Shaping an antibody Fv to a DUF4351 protein from Moorena

A histidine near the end of the target's last helix lies against two tyrosines of the starting antibody's light chain. The target is a DUF4351 domain-containing protein from Moorena, possibly one domain of a longer chain, and the binder is an Fv, a pair of heavy and light variable domains. Every structure and binding effect described here comes from computation, and none is measured.

Target: MQESVVYQRIIRQGLEQGKRNEVKLIIRLLNRRLGQINPQLQNQIEELSFDQLEDLGEALLDFETEVDLTNWLHQFRDK

Starting Fv: VH: EVQLQQSGPELVKPGASVKISCKASGYLVKWDLFNWMKQSPEKSLEWIGEINLKTGKTTDNQKFKAKATLTVDKSSSTAYMQLKSLTSEDSAVYYCARGIPIYWGQGTSVTVSS VL: DIVLTQSPASLAVSLGQRATISCRASESVDYKYYLDLQWYQQKPGQPPKVLIYATTNLFSGVPARFSGSGSGTDFSLNIHPVEEDDIAMYFCQQYHKSPYTFGGGTKLEIK

Numbering runs sequentially along each chain, and binder residues are marked heavy or light. The histidine is target H74, and its partners are light Y95 and Y100. Beyond it, target R77 and K79 form salt bridges with light D36 and heavy E50. Each variant is built on and compared with the baseline, the best design so far.

The first replacement is light S98T in CDR-L3, and predicted affinity increases. Serine has no steady contact, whereas threonine, one methyl group larger, packs against target K79. Heavy I100 also settles against target H74, while heavy T59 leaves K79 and light Y95 loses a backbone hydrogen bond to target R77. The new packing apparently outweighs these losses, and this variant becomes the baseline.

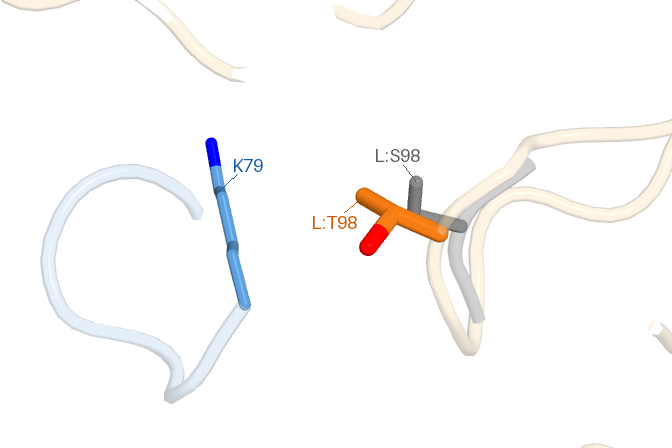
Light S98T beside target K79, with the old side chain gray, the new one orange and the target blue, as in all close-ups. These views use one predicted model apiece and draw its polar contacts as dashes; the description keeps to bonds found in a majority of the models.

With heavy L33I, light K32R and light T98Y, the modelled interaction gets weaker. The arginine in CDR-L1 adds a salt bridge to target E47, and the tyrosine hydrogen-bonds to target K79. However, heavy E50 loses its salt bridge to K79, and heavy W31 its hydrogen bond to target D68. The new bonds may not repay the old ones, and the baseline stays.

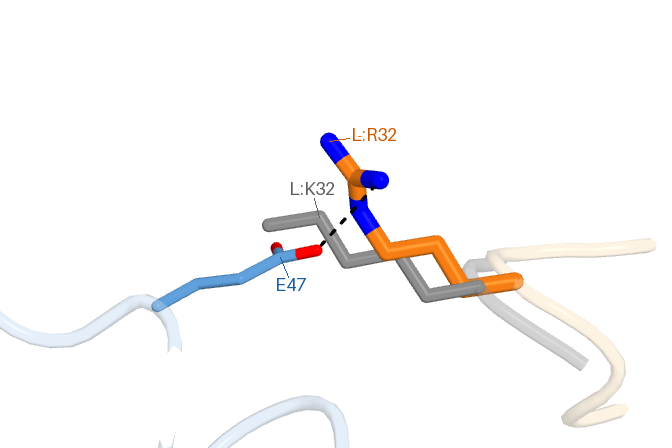
Light K32R beside target E47.

Combining heavy D32T, light Y31Q and light D36E has a negative predicted effect. In CDR-L1, the longer acid keeps the salt bridge to target R77, but glutamine loses the packing of light Y31 against target Q44 and R77. Light K32 also leaves target E47. Since heavy position 32 scarcely reaches the target either way, the missing ring is a plausible cause.

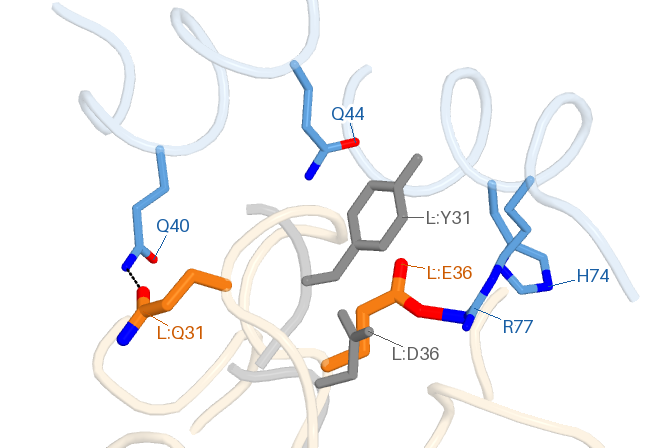
Light Y31Q and D36E with target Q40, Q44, H74 and R77.

Heavy L28T, heavy K54G and light Y34I together make the modelled interaction stronger. Neither heavy position has a steady contact before or after. The isoleucine in CDR-L1 keeps the tyrosine's packing on target Q40 and L41 but gives up T70. Meanwhile CDR-H1 shifts: heavy Y27 and V29 meet target D62, and heavy W31 trades target D68 for F63. No single replacement can be credited, and all three enter the baseline.

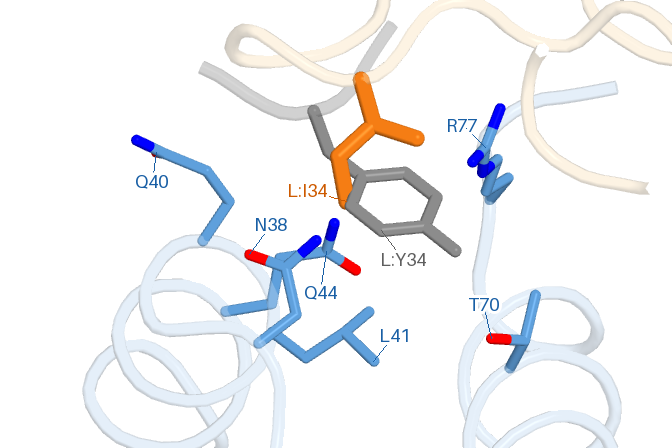
Light Y34I with target N38, Q40, L41, Q44, T70 and R77.

Predicted affinity decreases sharply for heavy G99R, light Y31R and light Y53H. The complex cannot be placed reliably, so only the old contacts offer clues. Light Y31 lies against target R77, where another positive charge could be repelled, and framework residue light Y53 hydrogen-bonds to target E66 and covers V67. Arginine may also be too bulky for the glycine's place in CDR-H3, near target N71.

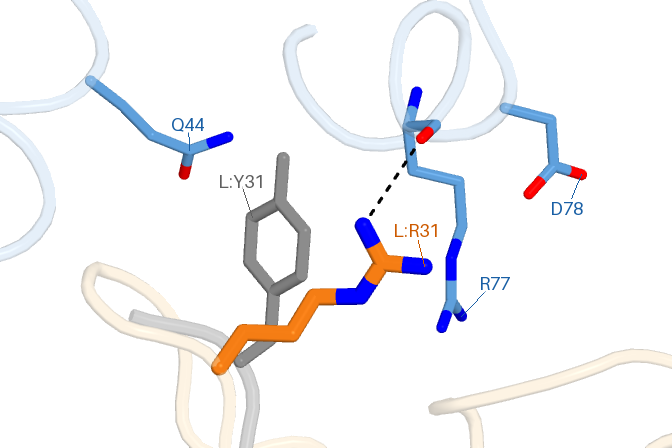
Light Y31R with target Q44, R77 and D78.

The variant with heavy N52L, heavy I100L and light Y33F has a strongly negative predicted effect. Leucine cannot make the hydrogen bond from heavy N52, in CDR-H2, to target Q75. In CDR-H3, the other leucine still packs on target H74 but loses the backbone hydrogen bond to N71. Phenylalanine preserves the contact with target Q40, so the lost polar bonds are the likelier explanation.

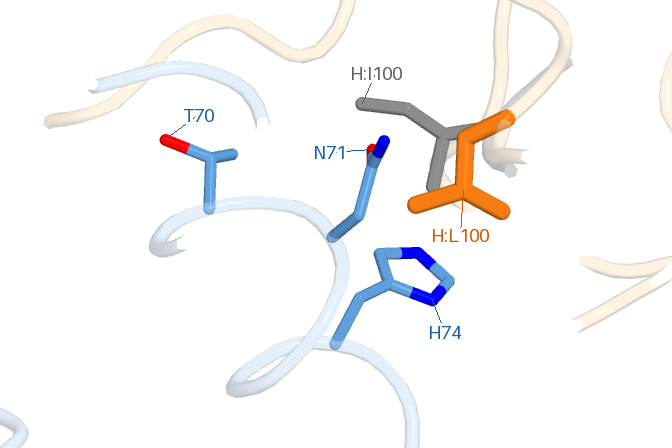
Heavy I100L with target T70, N71 and H74.

Next come heavy W31S, N52D and I102V, which decrease predicted affinity. The CDR-H1 tryptophan spreads across target F63, N71 and W72, a surface far too broad for serine. Aspartate loses the hydrogen bond to target Q75, although valine in CDR-H3 still packs on target V67. The small side chain and the missing bond could both contribute.

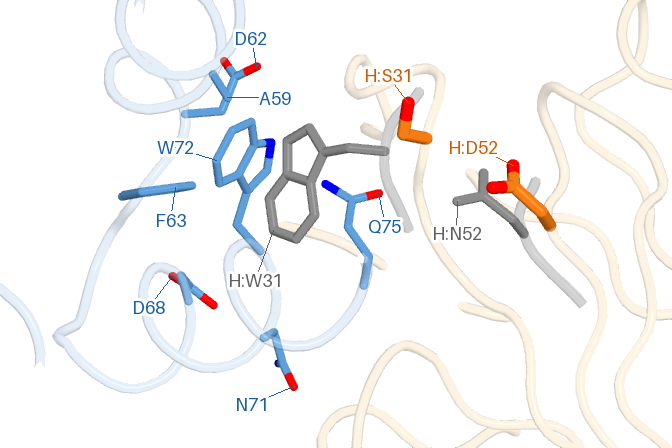
Heavy W31S and N52D with target A59, D62, F63, D68, N71, W72 and Q75.

The modelled interaction weakens with heavy W31Y, heavy L33I and light I34Y. Of the tryptophan's partners, the smaller ring keeps only target W72. The CDR-H1 isoleucine loses leucine's packing on target Q75, and heavy N52 loses its bond to the same residue. The restored light Y34 hydrogen-bonds to target T70, which seems insufficient compensation.

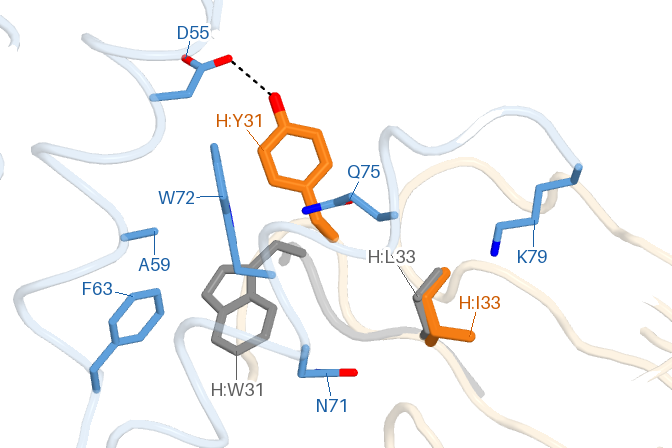
Heavy W31Y and L33I with target D55, A59, F63, N71, W72, Q75 and K79.

For heavy N52D, light Y31N and light S60N, the predicted effect is large and negative. Aspartate again lets go of target Q75, and asparagine at light 31 only grazes target R77. Light N60 in CDR-L2 reaches target T65 and light Y33 moves toward target E47, but packing on target Q40 and the backbone bond from light Y95 to target H74 disappear. The light chain appears to slip from its position.

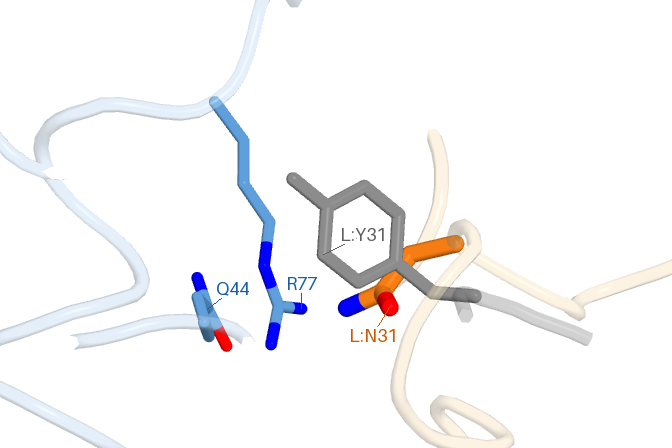
Light Y31N with target Q44 and R77.

Heavy I100V, light Y53N and light N57P leave the modelled interaction much weaker. Valine preserves the contacts with target N71 and H74, while proline in CDR-L2 removes only a marginal one. Asparagine, however, reaches neither target E66 nor V67, and heavy W31 loses target F63 and N71. The loss may therefore be spread over both chains.

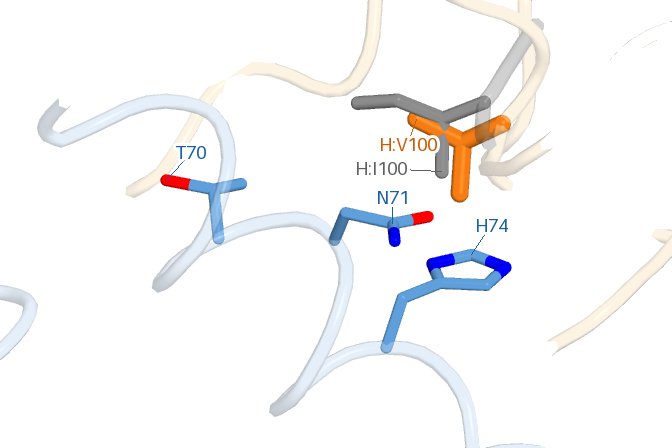
Heavy I100V with target T70, N71 and H74.

Light Y33S, D36N and S60F bring a large decrease in predicted affinity. Serine hardly reaches target Q40, and phenylalanine finds no partner. Asparagine resembles aspartate in shape but lacks its charge, so the salt bridge to target R77 is lost. New hydrogen bonds from light H96 to R77 seem a poor substitute.

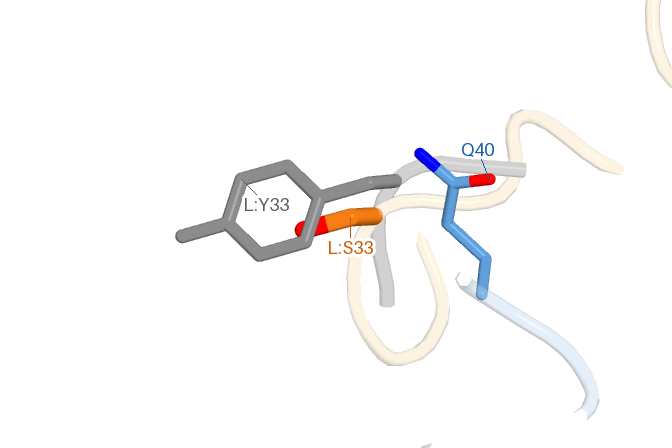
Light Y33S beside target Q40.

With heavy F34M, heavy N52H and light Y33G, the predicted effect is positive. Histidine keeps the hydrogen bond to target Q75, methionine has no steady contact, and glycine gives up most of the packing on target Q40. CDR-H1 shifts again: heavy T28 hydrogen-bonds to target D62 as heavy Y27 and V29 leave it, and heavy W31 exchanges target F63 for D55 and E58. All three replacements join the baseline, with their shares unresolved. The ring at light 33 looks dispensable, which points toward the lost charge as the previous variant's problem.

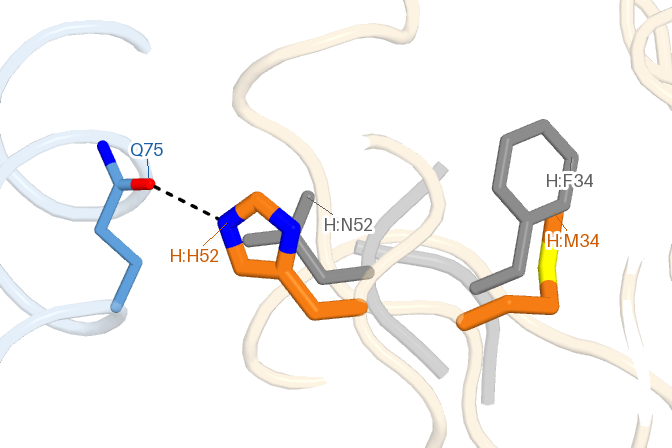
Heavy N52H and F34M, shown with target Q75.

Heavy K30Y, light Y95W and light Y100H weaken the modelled interaction greatly. Tyrosine cannot keep the salt bridge from heavy K30 to target E58, and its CDR-H1 neighbours lose their newly gained contacts. In CDR-L3, tryptophan adds packing on target H74, but the shorter histidine barely reaches H74 and loses the hydrogen bond to target K79. Either loop could account for the decline.

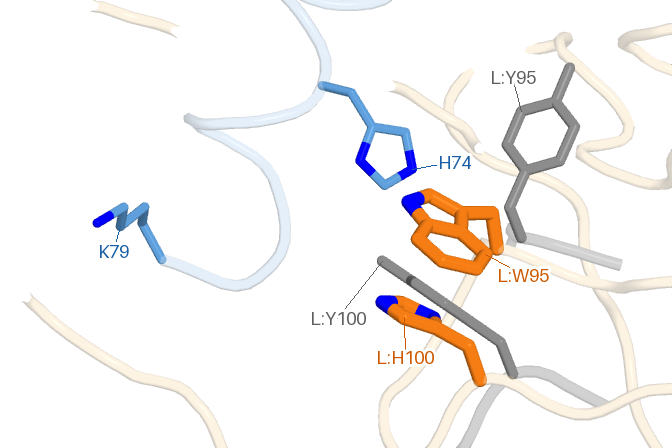
Light Y95W and Y100H with target H74 and K79.

The predicted effect of heavy H52T, light Y31R and light Y53F is strongly negative. No dependable binding arrangement emerges, so the new contacts are unknown. Threonine may be too short to reach target Q75, and arginine again replaces the ring beside target R77. Phenylalanine removes only a hydroxyl near target V67, but its effect cannot be separated from the others.

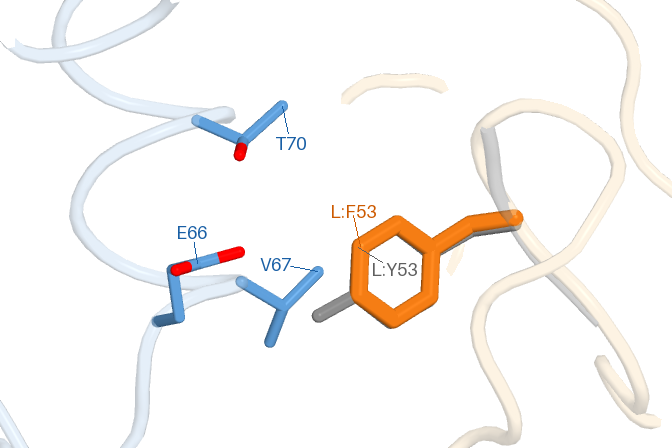
Light Y53F, laid onto the baseline's pose, with target E66, V67 and T70.

Light Y53V, made alone, decreases predicted affinity. Valine packs on target V67 just as tyrosine does, so the contacts do not explain the result. The larger ring may cover this hydrophobic side chain more fully or support the neighbouring loops.

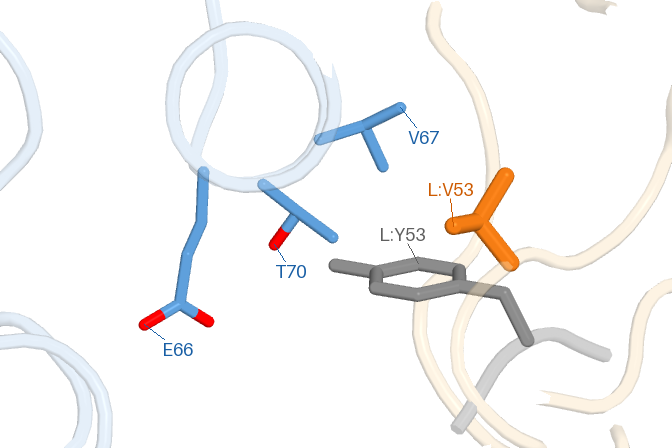
Light Y53V with target E66, V67 and T70.

The best design overall carries heavy L28T, F34M, N52H and K54G with light Y33G, Y34I and S98T. Its predicted affinity is far higher than that of the start, although the modelled interface is only moderately certain.

Final Fv: VH: EVQLQQSGPELVKPGASVKISCKASGYTVKWDLMNWMKQSPEKSLEWIGEIHLGTGKTTDNQKFKAKATLTVDKSSSTAYMQLKSLTSEDSAVYYCARGIPIYWGQGTSVTVSS VL: DIVLTQSPASLAVSLGQRATISCRASESVDYKGILDLQWYQQKPGQPPKVLIYATTNLFSGVPARFSGSGSGTDFSLNIHPVEEDDIAMYFCQQYHKTPYTFGGGTKLEIK

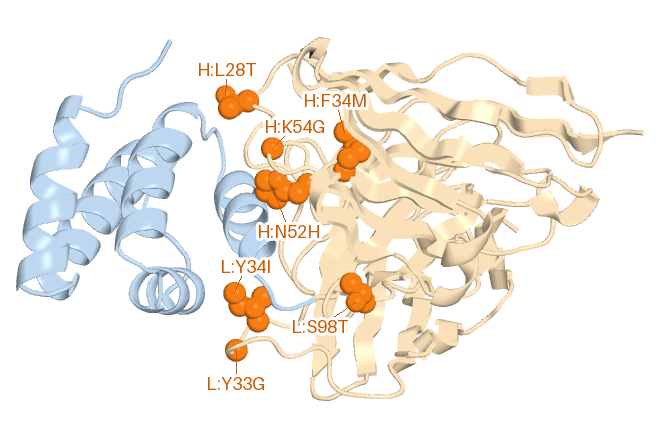
The final complex, with the target pale blue, the binder pale orange and the side chains that differ from the start as orange spheres.

The predictions favor a binder that follows the target's last helix and meets the charges around it. Along that helix, target V67 takes the rings of light Y53 and F59 together with heavy I102, and target H74 takes heavy I100, light Y100 and the backbone of light Y95. Target Q75 suits leucine at heavy 33 and a hydrogen-bonding histidine or asparagine at heavy 52. The broad ring of heavy W31 covers target W72 and its surroundings. Acids at light 36 and heavy 50 pair with target R77 and K79, while lysines at heavy 30 and light 32 pair with target E58 and E47. Tyrosine at light 31 lies across target Q44 and R77, whereas target Q40 and L41 appear to need only a compact hydrophobic partner at light 34.

The predictions disfavor shrinking heavy W31 or light Y53, replacing light Y31 with a polar or positive side chain, and giving up the salt bridges or the bond to target Q75. Of these, only the preference at light 53 rests on a replacement made alone; the rest are inferred from variants with several.